Interviewer: The target is a DUF2218 domain-containing protein from Alphaproteobacteria: MTITATVPTTSASRYLQQLCKHWSHKFEVRFDTDRGDIAFPMGAIHMEAQPDALIVSLEPSPEADVGRFKQVVADHLDRFAFREAPLSFDWQ

The starting antibody Fv, with its heavy chain (HC) and light chain (LC) each numbered sequentially, is: VH: EVQLVQSGAEVKKPGASVKVSCKASGYTFTRYGIHWVRQAPGQGLEWIGYIYPSSGNTTYRRKFQGRVTMTADTSTSTVYMELSSLRSEDTAVYYCARDPGDFVPLDYWGQGTLVTVSS VL: DVQVTQSPSSLSASVGDRVTITCRSSQSLTTSRGTNQLSWYLHKPGKAPQLLIYEGSNRASGVPDRFSGSGSGTDFTLTISSLQPEDFATYYCQQGYEPPYTFGQGTKVEIK

Co-folded model of the target and the binder:
């Protein structure tokens, strides 16, 4: 099951790279300027940077609290986006 | 079922070192952090530090800096904590505990390892 | 470093009593989205600590409804609504906001 949010921002690539670099100290992470994949405890996180949005997709593990998973990801992205935080997550 | 199983009790002399193991099972070892926490007799819980096995990255509480080393062996799903230059005040039960990688709730704990430092 | 201080240090209570333990932090533990980085643990001699409450108010899996957490910012409370025989133990709060992830000094709950 995949849950996706579109996050409006013109700084998507910067936030993607900052989050991936930060979590590469803790988890298995692959990323470039456009895409990022993180093997997070609550499930897989996938990101795609677009000119006017960051696309965030979550694949929760079977035991994950999905609401908490969303909150953790949003809290961490807000840290890098301090100038425009809180970011708007439209979860589908 | 998540389990953290620690090595057995140790008796050491001042100045020696001790290495405690923590073997994990029931989850993807490289996705979670492992913290070490101790409790000296009559005292509360004291956080020592953590390791993230995937990266090998560690952070130690300042008072242990230079005396503690944490390592992980991903092939055996085992974390080790080595404490050197032991003193009598290092006598404690040492616990490993799992961190889900987010602002630290330590959700599963090992059974504890008693380390006794005596002359 | 963030310090957390528990009150009281100990208390005596009977089975069925309502018990309240407080934890005060030297700085706010609330994130930009309102998530409280404060956990509560139960610890009995000879046993491993057990997570009771995470993020200030969420019960960990398998924890009975009689345990509840509340508070935000710097002030947090653990409440046991009706104390049971297995609840006589020492309780610890721990801040999870930033390392070092410090514990409170503990609150020992003893049988009256």
């Amino acid at each position: 099951m995949t849950i996706t949010a579109t996050v409006p921002t013109t700084s998507a690539s910067r936030y993607l790279q900052q989050l991936c670099k930060h979590w590469s100290h803790k988890f298995e992470v692959r990323f470039d300027t456009d895409r990022g994949d993180i093997a997070f405890p609550m499930g897989a996180i996938h990101m795609e940077a677009q000119p006017d949005a960051l696309i965030v997709s979550l694949e929760p593990s079977p035991e994950a609290d999905v609401g908490r998973f969303k909150q953790v990801v949003a809290d961490h992205l807000d840290r890098f986006a301090f100038r425009e935080a809180p970011l708007s997550f439209d979860w589908q | 079922e998540v389990q953290l199983v620690q090595s057995g009790a140790e008796v050491k002399k001042p100045g020696a070192s001790v290495k405690v193991s923590c073997k994990a099972s029931g989850y993807t070892f490289t996705r979670y952090g492992i913290h070490w926490v101790r409790q000296a007799p009559g005292q509360g819980l004291e956080w020592i530090g953590y390791i993230y096995p995937s990266s090998g990255n560690t952070t130690y509480r300042r008072k242990f800096q230079g005396r503690v080393t944490m390592t992980a062996d991903t092939s055996t799903s085992t974390v080790y904590m080595e404490l050197s230059s032991l003193r009598s005040e290092d006598t404690a039960v040492y616990y490993c505990a799992r961190d889900p990688g987010d602002f630290v709730p330590l959700d599963y704990w090992g059974q504890g390892t008693l380390v006794t430092v005596s002359s | 470093d963030v310090q957390v201080t528990q009150s009281p240090s100990s208390l005596s209570a009977s089975v069925g009593d309502r018990v309240t333990i407080t934890c005060r932090s030297s700085q706010s533990l609330t994130t930009s989205r309102g998530t409280n980085q404060l956990s509560w643990y139960l610890h009995k001699p000879g046993k491993a600590p057990q997570l009771l409450i995470y993020e200030g108010s969420n019960r960990a899996s398998g924890v009975p409804d009689r345990f509840s957490g509340s508070g935000s910012g710097t002030d947090f409370t653990l409440t046991i609504s009706s104390l049971q025989p297995e609840d006589f133990a020492t309780y610890y709060c721990q801040q999870g906001y930033e390392p070092p992830y410090t514990f409170g000094q503990g609150t020992k709950v003893e049988i009256k």

Designer: All structures and binding effects here are computed from modelled interfaces, not measured.

Interviewer: The first round is HC Y52->V / LC T31->I. What happens to binding?

Designer: Predicted binding decreases, so the start remains our template, the best design so far. In it, HC Y52 lies against target K26 and F27, and LC T31 hydrogen-bonds to target D75. The variant can't be placed reliably, but valine has less reach than tyrosine and isoleucine lacks a hydroxyl, so either swap could be responsible.

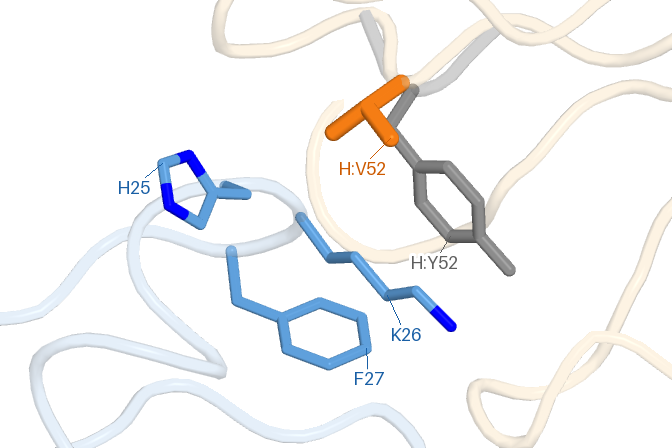
HC Y52->V is laid onto the earlier design's pose, with the old side chain gray, the new one orange, and target H25, K26 and F27 blue. Throughout, dashed lines are the polar contacts of just the one model drawn; a bond that most other predictions lack is treated as absent in the text.

Interviewer: Is HC G101->R / LC T31->F / LC R33->G better, worse or the same as the template?

Designer: Worse, by prediction, and its pose is uncertain. Glycine can't replace the LC R33 side chain, which forms a salt bridge with target D78, bonds to the backbone of target L87 and rests on target A74, D75 and F89. The LC T31 hydroxyl goes too, and HC 101 gains bulk near target F40 and P41. These effects can't be separated.

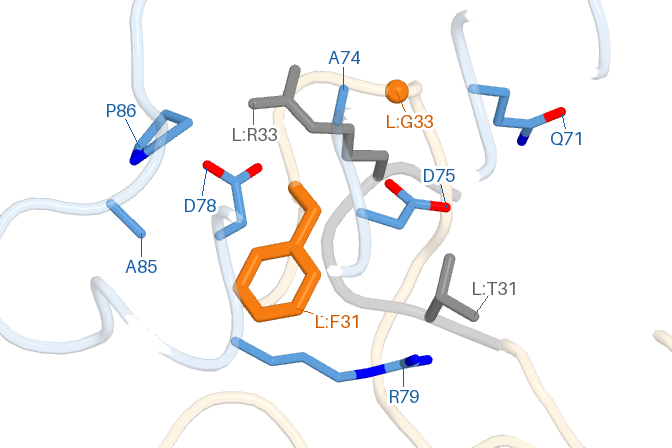
LC R33->G / LC T31->F is shown with target residues including A74, D75 and D78.

Interviewer: What's the binding outcome of HC F103->M?

Designer: A predicted reduction. HC F103, in CDR-H3, sits against target H76. There is no dependable pose for the methionine variant, so I can only infer that a flat, rigid ring suits that histidine better than a flexible chain.

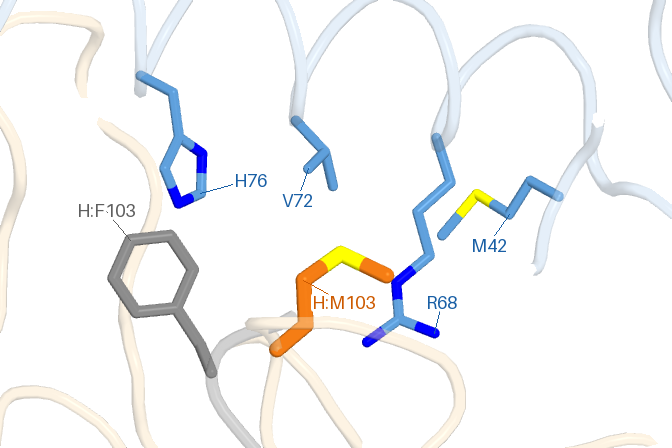
HC F103->M is shown with target M42, R68, V72 and H76.

Interviewer: Does HC S55->T leave affinity intact?

Designer: Predicted affinity actually increases, and this becomes the template. Both residues touch target H25 from CDR-H2 and hydrogen-bond to its backbone, but threonine also reaches target K26. Its extra methyl group probably adds packing while the hydroxyl keeps its job.

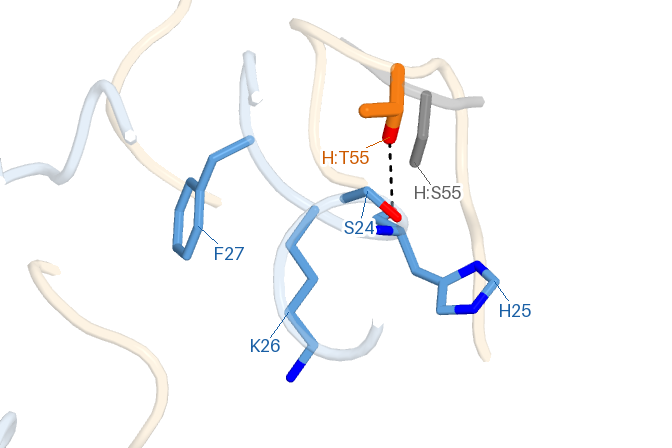
HC S55->T is shown with target S24, H25, K26 and F27.

Interviewer: Suppose we introduce HC Y52->F / LC T35->V. What happens to binding?

Designer: Predicted binding falls sharply, with no trustworthy pose. Each swap removes a hydroxyl. Phenylalanine could still cover target K26 and F27, whereas valine can't make the hydrogen bonds that LC T35 makes to target Q71 and D75. I suspect the LC swap, though this round doesn't isolate it.

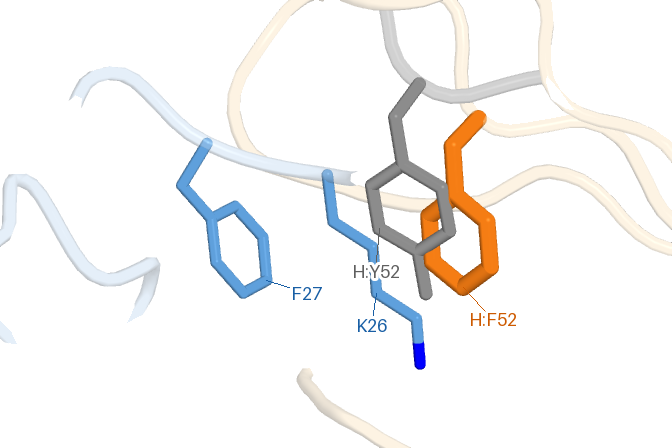
HC Y52->F is shown with target K26 and F27.

Interviewer: How does HC P100->L / LC E55->D compare with the template?

Designer: It is predicted to be far better, and both swaps carry forward. LC D55 keeps the salt bridge and packing with target R68, while HC L100, like the proline, only grazes target P41, M42 and R68. Elsewhere, LC Y54 gains a hydrogen bond to target D65, and packing is lost between HC N57 and target H25 and between LC R33 and target Q71. A shorter acid or a less constrained CDR-H3 may let the binder settle differently, but the contacts don't explain so large a gain.

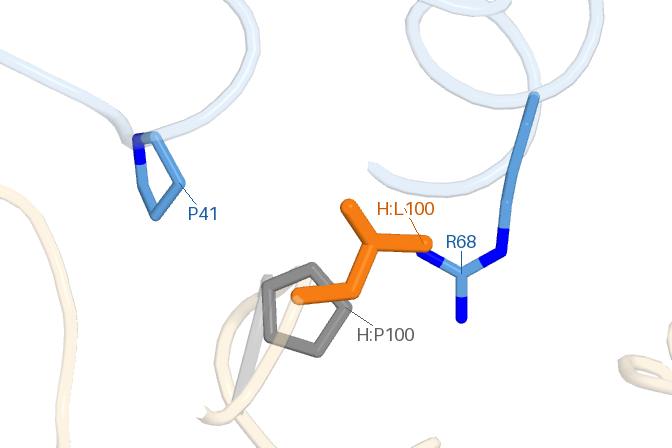
HC P100->L is shown with target P41 and R68.

Interviewer: What's the outcome of LC R33->H?

Designer: A large predicted reduction. Histidine keeps the packing on target A74, D75, D78 and F89, and hydrogen-bonds to target D78 and, through its own backbone, target D75. LC S32 also gains a bond to target D78. However, the salt bridge and the bond to the target L87 backbone disappear, and HC S54 comes off target F27. Neutral hydrogen bonds seem a poor substitute for arginine's charge and reach on this acidic patch.

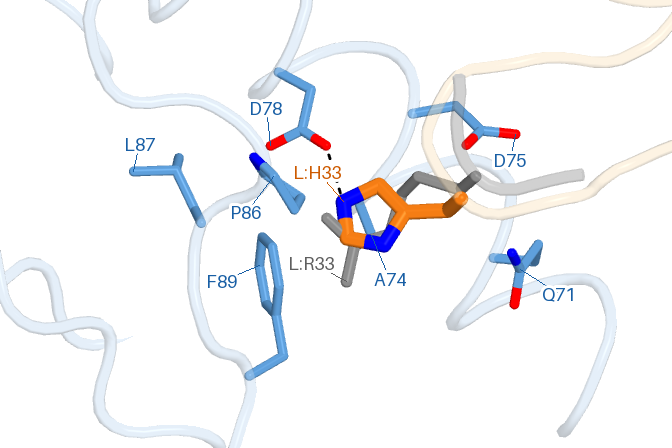
LC R33->H is shown with target residues including D75, D78, L87 and F89.

Interviewer: Does affinity hold with HC S54->D / HC N57->H / LC Y54->V?

Designer: No, predicted affinity drops steeply. HC 54 trades contact with target F27 for a negative charge near target E28, which probably repels it. LC V54 loses the tyrosine's bond to target D65 and hardly reaches target R68. Packing also goes between LC D55 and target R68, and between HC R31 and target A39. HC H57 fits more closely against target H25 and K26, and LC S32 bonds to target D78, but those gains apparently don't compensate.

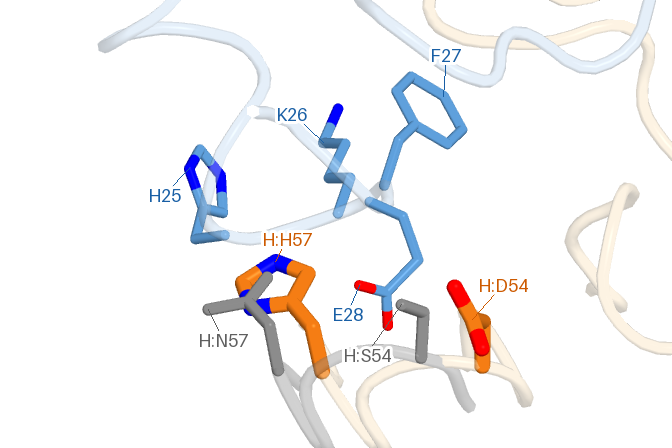
HC S54->D / HC N57->H is shown with target H25, K26, F27 and E28.

Interviewer: What happens to binding with HC R31->Y?

Designer: It decreases in the prediction. Both the template's arginine and the tyrosine lean on target A39 from CDR-H1, so the contacts don't account for the difference.

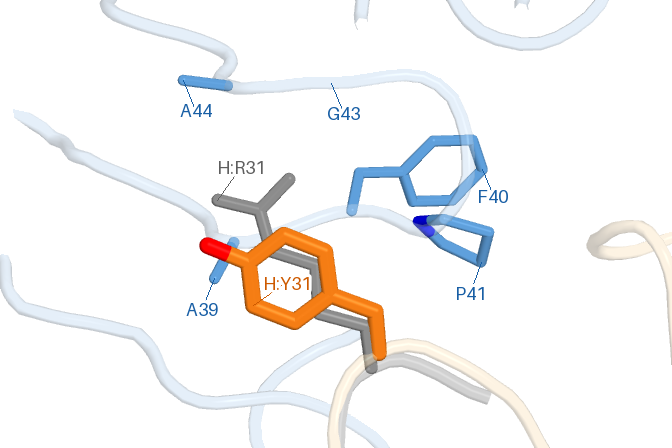
HC R31->Y is shown with target A39, F40, P41, G43 and A44.

Interviewer: Is LC T35->E better, worse or the same?

Designer: Far worse, as modelled. Glutamate still touches target Q71, but loses threonine's hydrogen bonds to target Q71 and D75 and puts a negative charge beside that aspartate. It likely replaces a well-placed hydrogen-bond donor with repulsion.

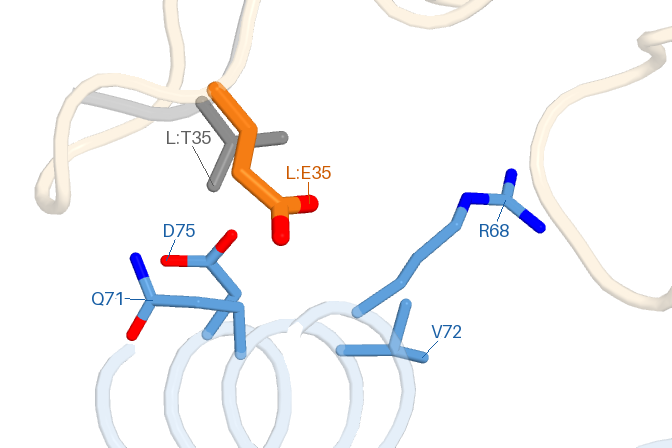
LC T35->E is shown with target R68, Q71, V72 and D75.

Interviewer: What comes of HC Y32->N / LC T35->V / LC D55->E?

Designer: A large reduction in predicted binding, without a reliable pose. The swaps remove HC Y32, which rests on target P41 and bonds to its backbone, take away the LC hydroxyl facing target Q71 and D75, and restore the longer acid beside target R68. Both variants containing LC V35 fare badly, but each carries other swaps.

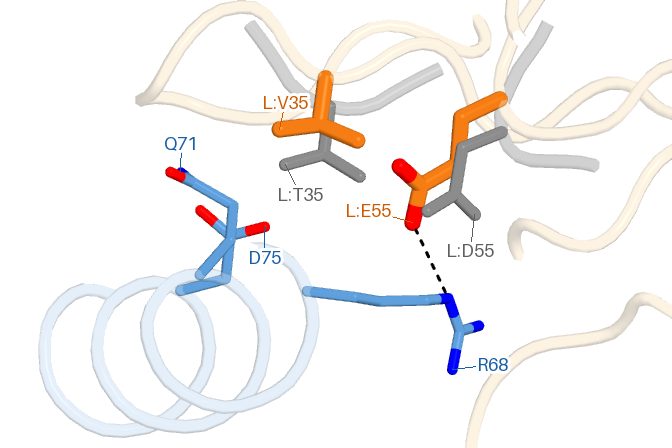
LC T35->V / LC D55->E is shown with target R68, Q71 and D75.

Interviewer: Does HC D102->T / HC F103->Y / LC Y54->K leave affinity intact?

Designer: Computed affinity rises, making this the template. HC 102 gives up a salt bridge with target K26 and hydrogen bonds to target W23 and H76. As threonine, it contacts target V72 and H76 and bonds through its backbone to target R68. HC Y103 keeps a ring on target H76 and adds packing and a hydrogen bond with target D75. In the framework, LC K54 turns the hydrogen bond with target D65 into a salt bridge, and LC N58 bonds to the same aspartate. Together, the gains seem to outweigh the losses.

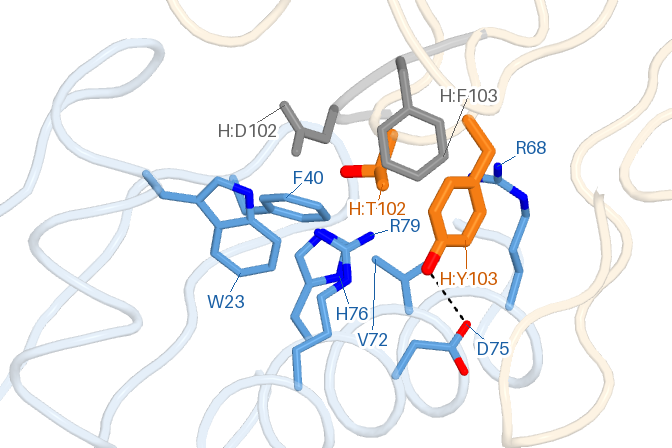
HC D102->T / HC F103->Y is shown with target residues including W23, R68, V72, D75 and H76.

Interviewer: Now take HC T102->D / HC Y103->F / HC P105->L. What happens to binding?

Designer: Predicted binding increases, and all three swaps enter the template. HC D102 trades the threonine's contacts with target R68 and V72 for the salt bridge with target K26 and hydrogen bonds to target H22, W23 and H76. HC F103 loses the hydroxyl's bond but nestles against target V72, D75 and H76. HC L105 touches target R68, as the proline does. LC K54 comes off that arginine, and LC N58 loses its bond to target D65.

With HC 102 and 103 restored, the net gain over these two rounds belongs to LC Y54->K and HC P105->L as a pair.

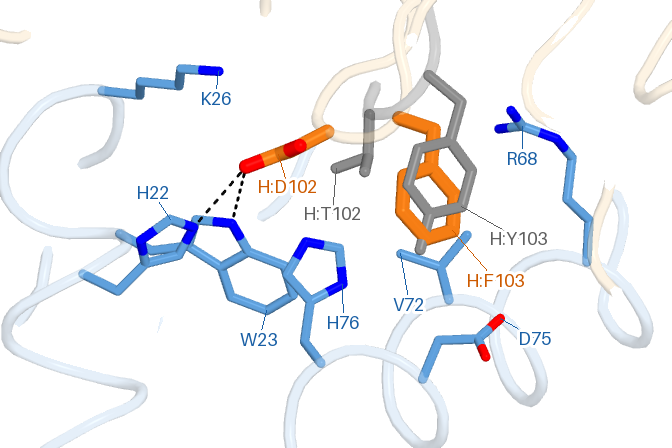
HC T102->D / HC Y103->F is shown with target residues including H22, W23, K26, D75 and H76.

Interviewer: Is HC Y32->M / HC T55->E better, worse or the same?

Designer: Worse, the prediction says. HC M32 still touches target P41 and HC E55 still touches target H25, but each loses its hydrogen bond to that residue's backbone. HC 55 also loses contact with target K26, while LC T35 gains packing on target Q71. The missing hydroxyls are a plausible cause.

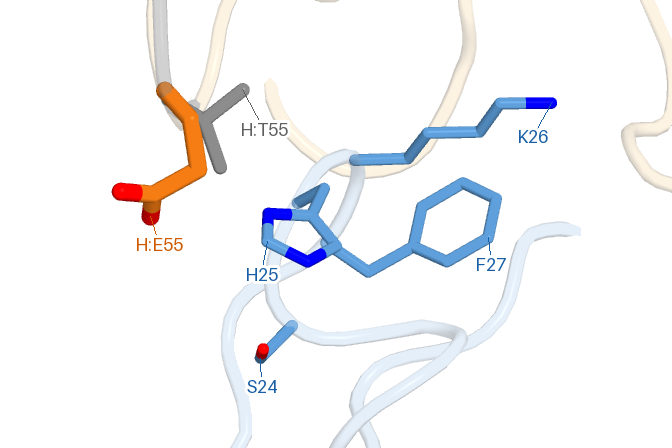
HC T55->E is shown with target S24, H25, K26 and F27.

Interviewer: What's the binding outcome of HC R31->A?

Designer: A predicted reduction. In this template, arginine contacts target A39 and bonds to the backbone of target F40, whereas alanine only brushes target P41. HC S54 also loses its contacts with target F27 and E28, though LC T35 gains packing on target Q71. Since tyrosine falls short here too, bulk alone probably can't replace arginine's flexible, charged side chain.

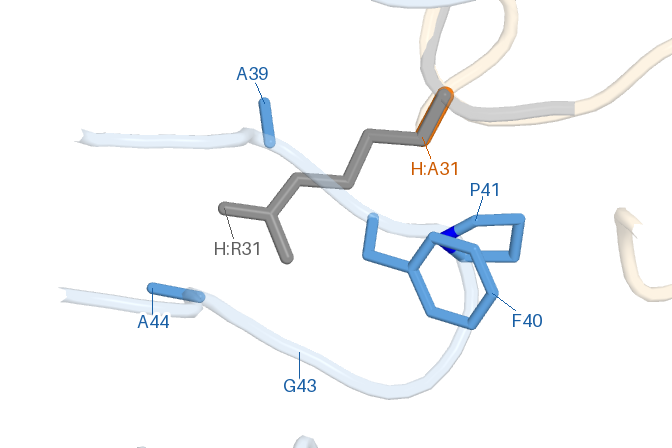
HC R31->A is shown with target A39, F40, P41, G43 and A44.

Interviewer: Which design ranks best overall?

Designer: The template from round thirteen, carrying HC S55->T / HC P100->L / HC P105->L / LC Y54->K / LC E55->D. It is predicted to bind far better than the start, with a confidently modelled interface: VH: EVQLVQSGAEVKKPGASVKVSCKASGYTFTRYGIHWVRQAPGQGLEWIGYIYPSTGNTTYRRKFQGRVTMTADTSTSTVYMELSSLRSEDTAVYYCARDLGDFVLLDYWGQGTLVTVSS VL: DVQVTQSPSSLSASVGDRVTITCRSSQSLTTSRGTNQLSWYLHKPGKAPQLLIKDGSNRASGVPDRFSGSGSGTDFTLTISSLQPEDFATYYCQQGYEPPYTFGQGTKVEIK

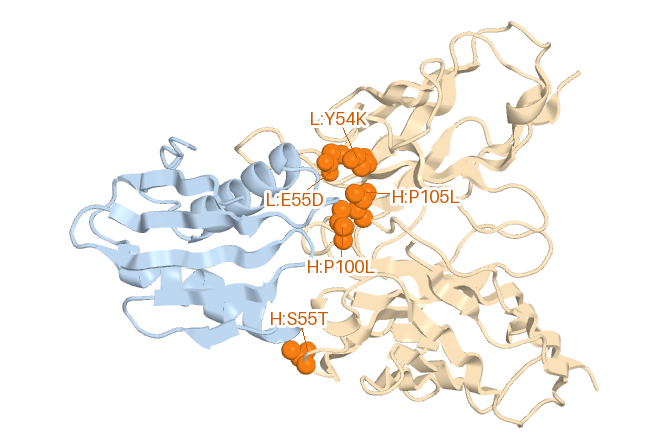
The whole final complex is shown with the target pale blue, the binder pale orange and the side chains that differ from the start as orange spheres.

Interviewer: What does this target want from a binder?

Designer: On the LC, the predictions favor complementing the target's charges: arginine at 33 for target D78, small hydroxyl side chains at 31 and 35 for target D75, lysine at 54 for target D65, and aspartate at 55 for target R68. Of these, only LC 33 and 35 are tested alone.

On the HC, they favor threonine at 55 for target H25 and K26, arginine at 31 for target A39 and F40, and an aromatic ring at 103 for target H76. Combined swaps also support tyrosines at HC 32 and 52, and leucines at HC 100 and 105 against target M42 and R68. Aspartate at HC 102 pairs with target K26, though threonine also appears in an improved variant.

The predictions argue against placing acids beside target D75 or E28, replacing the arginines at HC 31 and LC 33, or removing the hydroxyls that bond to the target's backbone.